# Recognition of FlgN by a helical minibinder

The binder covers a long, helical surface of the flagella synthesis protein FlgN from Periweissella, where leucine, valine and methionine side chains lie among charged and polar groups.

Target sequence: MNEQHFYSKLAQFLRLLQTENKILKTNQADKLANIVAQKETFVTVLNDYAGEVSPRLKAVISQIKLLQEQNLLLTQLEMDYQKMLMDAVRESVKTTRNPYGQSPKGQAPAAMLVVNTDM

Starting binder, 91 residues: MLSFLFKKLGGKNSSKLIILQIAFDATSAYYLKVLIFMNKKSLIALKLLMKLNSDDDDDDDEEEKEELKEEIDEIVDEVDEKADELFKLIV

This is the structural model for those sequences.
């Protein structure tokens, strides 16, 4: 692969990262599988190039790095949201195991005490 | 982590390409795979929770409700385990 073809491949990869960014910002996680498949293909392409790193290659690699860092942050934020959502799901399931038939006076949360004081 | 790997690009040209490949393998595609997994499992868990809380009031379904709760709990464990795998890669 010559430098011109490698540059063209990196430009394609940059456009892929821009699409990934849009998908992450619009919460379209079902479209990410195609992005993953394409990213894995580009890893192989990057390993096939053994030529010099020209100034334009350095520039596009820098742009790739910056966008990849932003996309990783967006990905991490969504994963944190998914964990919080699953914590809430687990808590919702556990409410059926709460001894609701007993007076809540045995529970220590301050909110329960506030509910019991009508003023 | 990508910042650290790109600092190694100041070495030889072949070293720069290897470092970039490792960064894309270890972080970008894998992070997305984890997110896709978590999102799919979260959607299933939410559907099961909605089924568990539905107005389908057949009391004969108590064993089925307990099976739903167990399935939801397993899914939440799967999501937590997957997220923890990614955390180990970061640290």
């Amino acid at each position: 692969m010559n430098e011109q073809h490698f540059y063209s491949k990196l430009a394609q990869f940059l456009r892929l990262l821009q699409t990934e960014n849009k998908i992450l910002k619009t919460n379209q996680a079902d479209k990410l599988a195609n992005i993953v498949a394409q990213k894995e293909t580009f890893v192989t392409v990057l390993n096939d190039y053994a030529g010099e790193v020209s100034p334009r290659l350095k520039a596009v690699i820098s742009q790739i790095k910056l966008l990849q860092e932003q996309n990783l942050l967006l990905t991490q934020l969504e994963m944190d949201y998914q964990k919080m959502l699953m914590d809430a799901v687990r808590e919702s399931v556990k409410t059926t195991r709460n001894p609701y038939g007993q007076s809540p006076k045995g529970q220590a949360p301050a909110a329960m005490l506030v509910v019991n004081t009508d003023m | 982590m990508l910042s650290f790997l790109f600092k190694k690009l100041g070495g030889k040209n072949s070293s720069k390409l290897i470092i970039l490949q490792i960064a894309f393998d270890a972080t970008s595609a894998y992070y997305l795979k984890v997110l896709i997994f978590m999102n799919k499992k979260s959607l299933i868990a939410l559907k099961l929770l909605m089924k568990l809380n539905s107005d389908d009031d057949d009391d004969d379904d108590e064993e089925e409700k307990e099976e739903l709760k167990e399935e939801i709990d397993e899914i939440v464990d799967e999501v937590d385990e997957k997220a923890d795998e990614l955390f180990k890669l970061i640290v």

The binder's second helix lays Tyr31, Leu32, Leu35 and Ile36 across a patch that includes target Leu32, Val36, Leu72 and Met79. Its third helix covers target Met86 and Val93 and brings Asp73, Asp77 and Asp80 to target Arg90.

None of these binders has been made or assayed; structures and binding effects alike are computed. Each variant is built from, and compared with, the best design so far, called the reference.

## 1. Leu46 to Val, Val76 to Lys, Asp77 to Tyr

If you make these replacements, predicted binding stays about level. Binder Val46 still touches target Leu85. Lys76 trades contact with target Met86 for a salt bridge to Asp87, while binder positions 77 and 80 lose their bridges to target Arg90. The gains may offset the losses, and the reference stands.

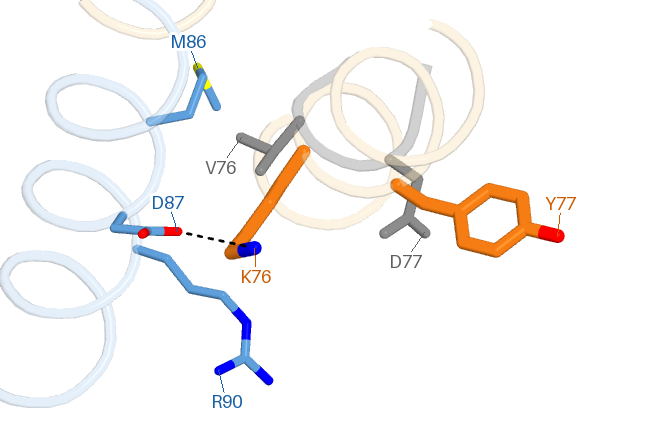
Val76 to Lys and Asp77 to Tyr, with old side chains gray, new ones orange, and target Met86, Asp87 and Arg90 blue. Each close-up shows one of several predicted models, with close polar atoms joined by dashes; the description keeps to bonds found in a majority of the models.

## 2. Leu2 to Thr, Glu66 to Lys, Ile72 to Tyr

When you put these into the binder, predicted affinity falls sharply. In the reference, Glu66 pairs with target Arg97, Ile72 rests on target Val93, and Leu2 has no lasting contact. Charge repulsion or crowding could be responsible, but the variant cannot be placed reliably on the target, so the cause remains open.

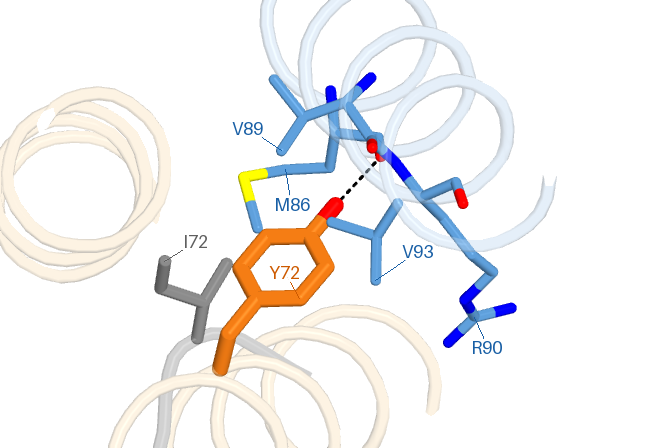
Ile72 to Tyr beside target Met86, Val89, Arg90 and Val93.

## 3. Phe6 to Lys, Asp25 to Trp, Val34 to Leu

Against the reference, this variant ties in computed binding. Binder Asp25 touches target Val43, and the larger Trp25 also reaches Phe13 and Leu46. Leu34 stays on target Met79, and binder position 6 remains outside the interface. The contacts do not explain why the added packing brings no gain.

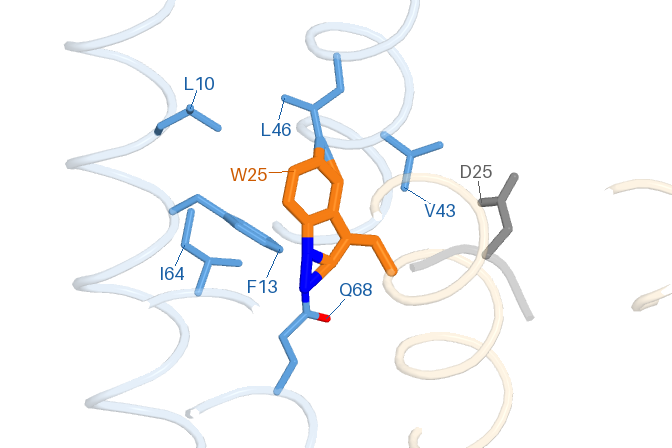
Asp25 to Trp near target Phe13, Val43 and Leu46, with the old binder laid onto the new pose.

## 4. Ser28 to Asp, Met38 to Phe, Val76 to Tyr

With these replacements, modelled binding goes down steeply. Asp28 lacks the serine's hydrogen bond to target Gln68, Phe38 keeps target Met79 but loses Gln82, and Tyr76 retains target Met86 and Arg90. The binder shifts, and its Leu46 leaves target Leu85. The new charge or the bulky rings may disturb the fit, though no single replacement can be blamed.

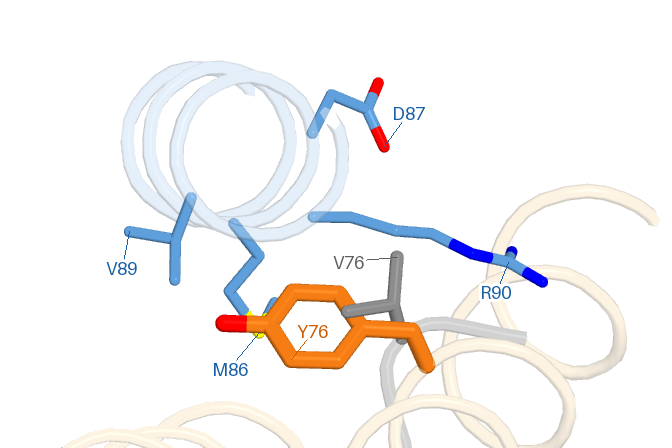
Val76 to Tyr beside target Met86, Asp87, Val89 and Arg90.

## 5. Phe24 to Arg

When you put arginine at position 24, predicted affinity rises. The phenylalanine only grazes target Gln68. Arginine lies against target Leu46 and Asn47, hydrogen bonding to Asn47 and to the backbone of Leu46 and Tyr49. Its reach and its hydrogen bond donors, which a phenyl ring lacks, probably account for the gain.

As the binder resettles, its Lys16 bonds to the backbone of target Ala50 and joins Ile19 against target Val53, while Ser28 loses a hydrogen bond to target Gln68. This variant becomes the reference.

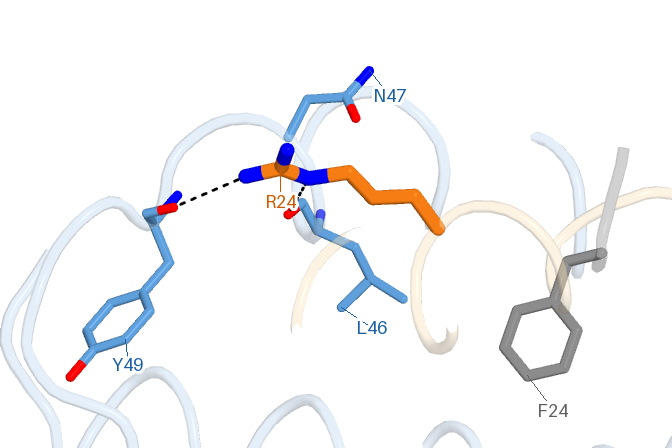
Phe24 to Arg near target Leu46, Asn47 and Tyr49, with the old binder laid onto the new pose.

## 6. Glu62 to Asp

Aspartate against glutamate is a predicted tie. Neither acid holds a steady contact with the target, so shortening the side chain plausibly matters little. Binder Arg24 loses its bond to the backbone of target Leu46 at no evident cost.

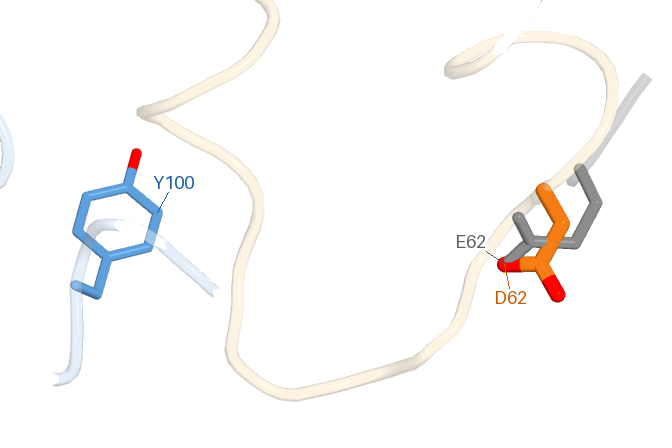
Glu62 to Asp, shown with target Tyr100.

## 7. Asp73 to Ser

If you make this replacement, expected binding stays put. Serine gives up a salt bridge and a backbone hydrogen bond with target Arg90 and only brushes Val93, while binder Val76 gains target Val89. The binder's neighboring Asp77 and Asp80 may make this acid dispensable.

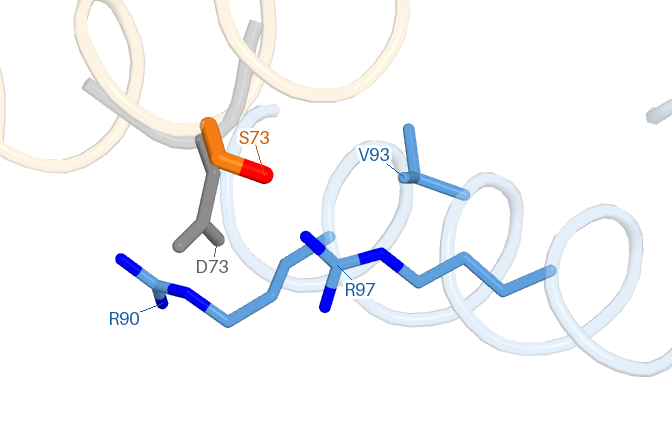
Asp73 to Ser beside target Arg90, Val93 and Arg97.

## 8. Glu66 to Ile

When isoleucine takes position 66, computed affinity holds. Although Glu66 pairs with target Arg97 in the starting design, it has no stable partner in the present reference. Isoleucine finds none either, which probably explains the indifference.

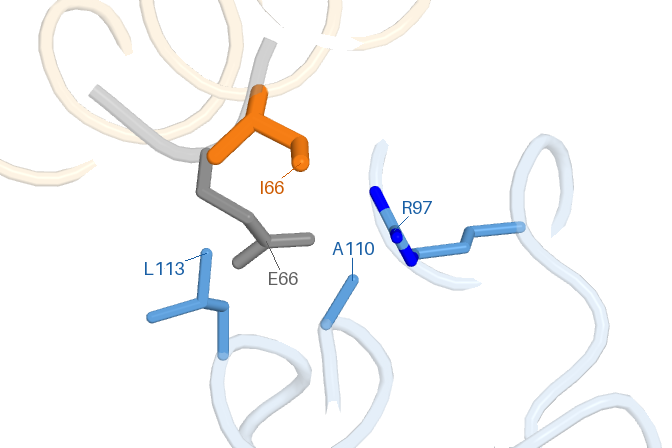
Glu66 to Ile, shown with target Arg97, Ala110 and Leu113.

## 9. Lys33 to Met

Between methionine and lysine, the predicted advantage goes to the reference. Both side chains lie against target Val36, but only lysine can form the salt bridge to Glu40. Binder Lys16 also loses its bond to target Ala50, and Ala26 and Ser28 lose backbone hydrogen bonds with target Gln68. Since local packing survives, the missing charge is the likely origin of the loss.

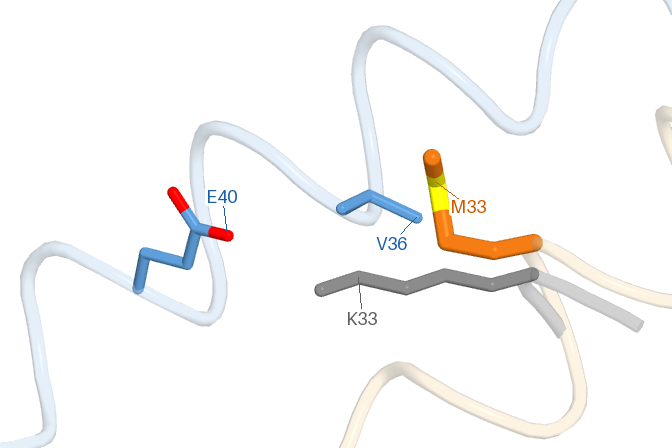
Lys33 to Met beside target Val36 and Glu40.

## 10. Lys33 to Phe, Asn39 to Arg, Leu49 to Lys

If you make these replacements, predicted binding drops far below the reference. Phe33 loses the bridge to target Glu40 and scarcely reaches Val36. Arg39 gains a salt bridge to target Glu78, and Lys49 hydrogen bonds to target Ser92 while bringing a charge beside nonpolar Val89 and Val93. The binder moves, and its Lys16, Ile19 and Leu20 lose contacts. The new polar pairs apparently cannot repay the combined disruption.

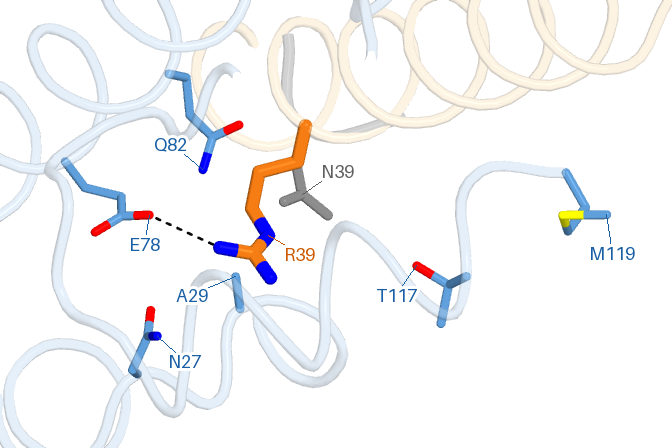
Asn39 to Arg near target Ala29, Glu78 and Gln82.

## 11. Lys16 to Leu, Leu20 to Ile, Leu43 to Phe

When you introduce these three, modelled affinity holds. Position 16 releases target Ala50 and Val53, position 20 releases target Phe6, Tyr49 and Val53, and position 43 stays out of contact. The binder shifts so that its Ile18 covers target Phe6, Leu46 and Tyr49, perhaps compensating on much the same nonpolar patch.

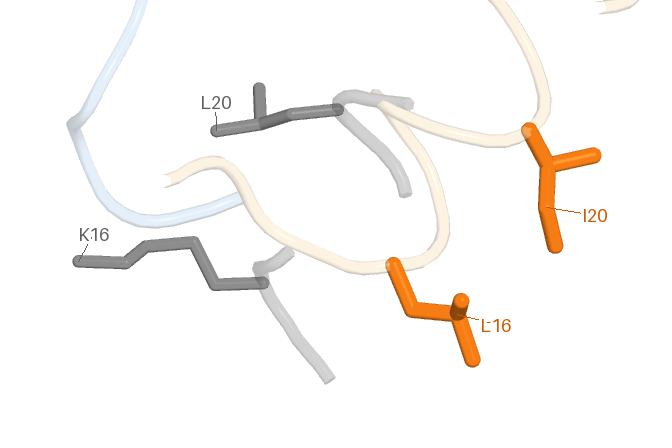
Lys16 to Leu and Leu20 to Ile, with the old binder laid onto the new pose and no target residue close enough to draw.

## 12. Gln21 to Ile, Asp25 to Leu, Ala83 to Tyr

Set against the reference, this variant has the advantage in predicted binding. Gln21 has no steady partner, whereas Ile21 rests on target Ile61 and Ile64 and makes a backbone hydrogen bond with Gln68. Asp25 only skims target Gln68, whereas Leu25 nestles among target Phe13, Lys39, Phe42 and Val43. On the third helix, Tyr83 keeps the alanine's contact with target Lys83, adds Met79 and hydrogen bonds to target Asp80.

Better burial of nonpolar surface is a plausible cause, but the credit belongs to the set. The binder moves again: its Lys16 leaves target Ala50 and Val53, and its Arg24 now pairs with target Glu69. All three replacements pass into the new reference.

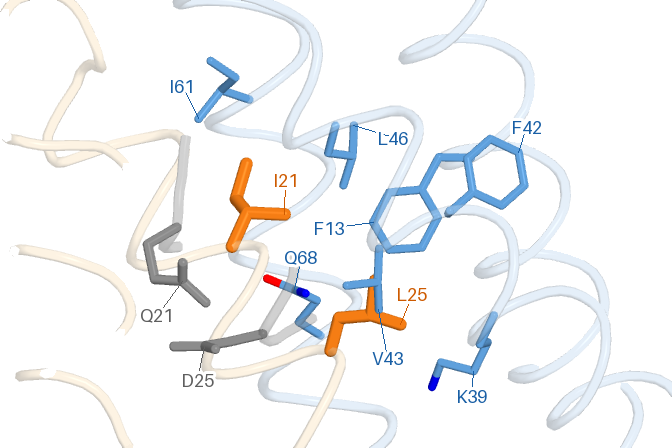
Asp25 to Leu and Gln21 to Ile near target Phe13, Phe42, Val43 and Ile61, with the old binder laid onto the new pose.

## 13. Tyr31 to Met, Asn53 to Leu, Lys69 to Arg

With these replacements, computed binding stays about the same. Met31 keeps target Leu72, Gln76 and Met79 and adds Thr75, while binder position 53 remains marginal. Arg69 gains hydrogen bonds to target Thr96 but, like lysine, sits near positively charged Arg97. Binder Asp73 switches from target Arg90 to Arg97. The new bonds may merely replace bonds to water.

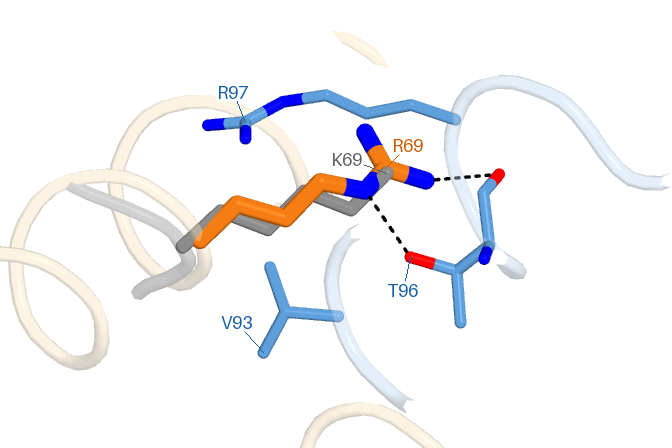
Lys69 to Arg beside target Val93, Thr96 and Arg97.

## 14. Ala29 to Ile, Tyr31 to Met, Asp58 to Asn

When you put these in, predicted affinity holds. Ala29 hardly meets target Val36, whereas Ile29 leans on target Lys39 and Glu40. Met31 exchanges target Leu72 for Thr75, and binder loop position 58 makes no contact. Binder Arg24 loses its bridge to target Glu69 but bonds to Gln68. These exchanges appear to balance.

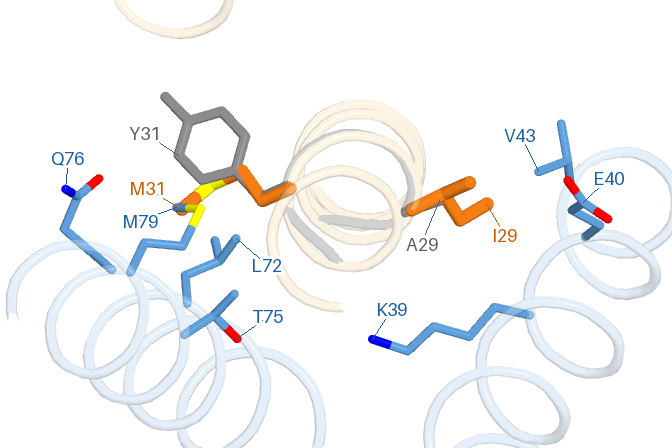
Tyr31 to Met and Ala29 to Ile near target Lys39, Glu40, Thr75 and Met79.

## 15. Tyr31 to Met, Lys69 to Arg, Val76 to Ile

Variant and reference tie in modelled binding. Met31 again adds target Thr75, Arg69 bonds to target Thr96, and Ile76 extends to target Val89. Meanwhile binder Met38 leaves target Gln82 and binder Val79 leaves target Met86, possibly cancelling any benefit.

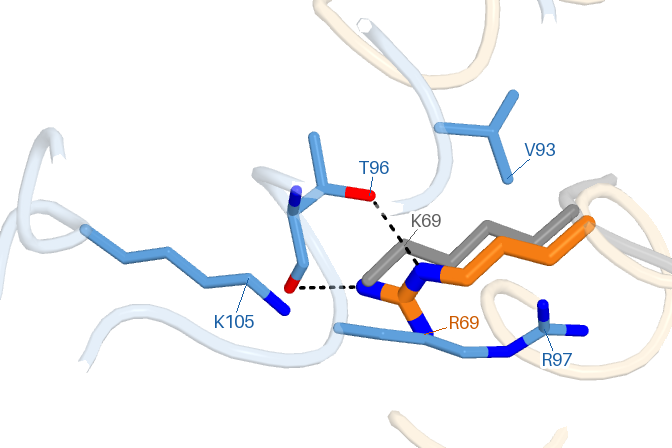
Lys69 to Arg, shown with target Val93, Thr96 and Arg97.

## 16. Val76 to Ile

If you make this replacement alone, predicted binding stays put. Isoleucine keeps the valine's contacts with target Met86 and Arg90 and, being one carbon larger, also reaches Val89. Valine seems to fill the site adequately, and the reference is retained.

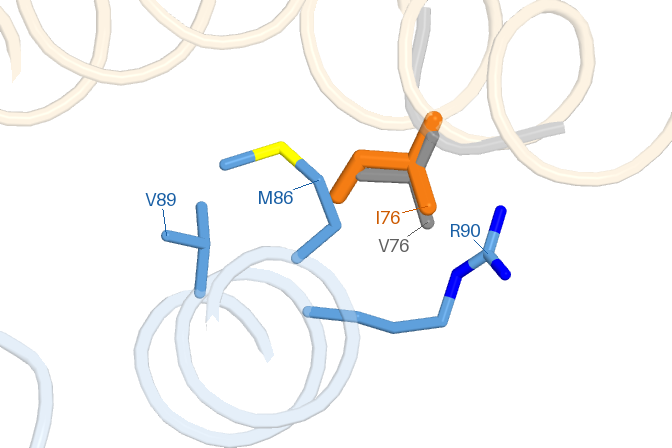
Val76 to Ile beside target Met86, Val89 and Arg90.

## The resulting design

The best design is variant 12, which carries Gln21 to Ile, Phe24 to Arg, Asp25 to Leu and Ala83 to Tyr. Its predicted binding is far better than that of the starting binder, and its interface is modelled with confidence.

Final sequence: MLSFLFKKLGGKNSSKLIILIIARLATSAYYLKVLIFMNKKSLIALKLLMKLNSDDDDDDDEEEKEELKEEIDEIVDEVDEKYDELFKLIV

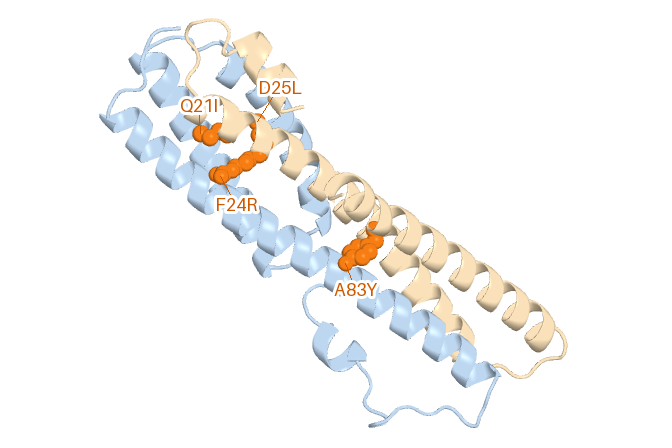
The final complex, with the target pale blue, the binder pale orange and side chains that differ from the start as orange spheres.

## What FlgN asks of a binder

The predictions favor an extended nonpolar face on the binder's second helix. Ile21 against target Ile61 and Ile64, and Leu25 against target Phe13 and Phe42, are favored together with the third helix's Tyr83 at target Met79 and Asp80. Binder Leu32, Leu35 and Ile36 fill the middle of the interface, although no variant tests them.

Two basic side chains have the support of single replacements: Arg24, whose polar partners vary with the pose, and Lys33, opposite target Glu40. On the third helix, valine or isoleucine at position 76 suits target Met86, and acids surround target Arg90, though binder Asp73 appears dispensable.

The predictions argue against removing the charge at position 33. More tentatively, since the evidence comes from combined replacements, they disfavor an acid at 28, aromatic rings at 38, 72 and 76, and new positive charges at 39, 49 and 66. Additional contacts alone often leave predicted binding unchanged, so each replacement is best judged together with what it displaces elsewhere.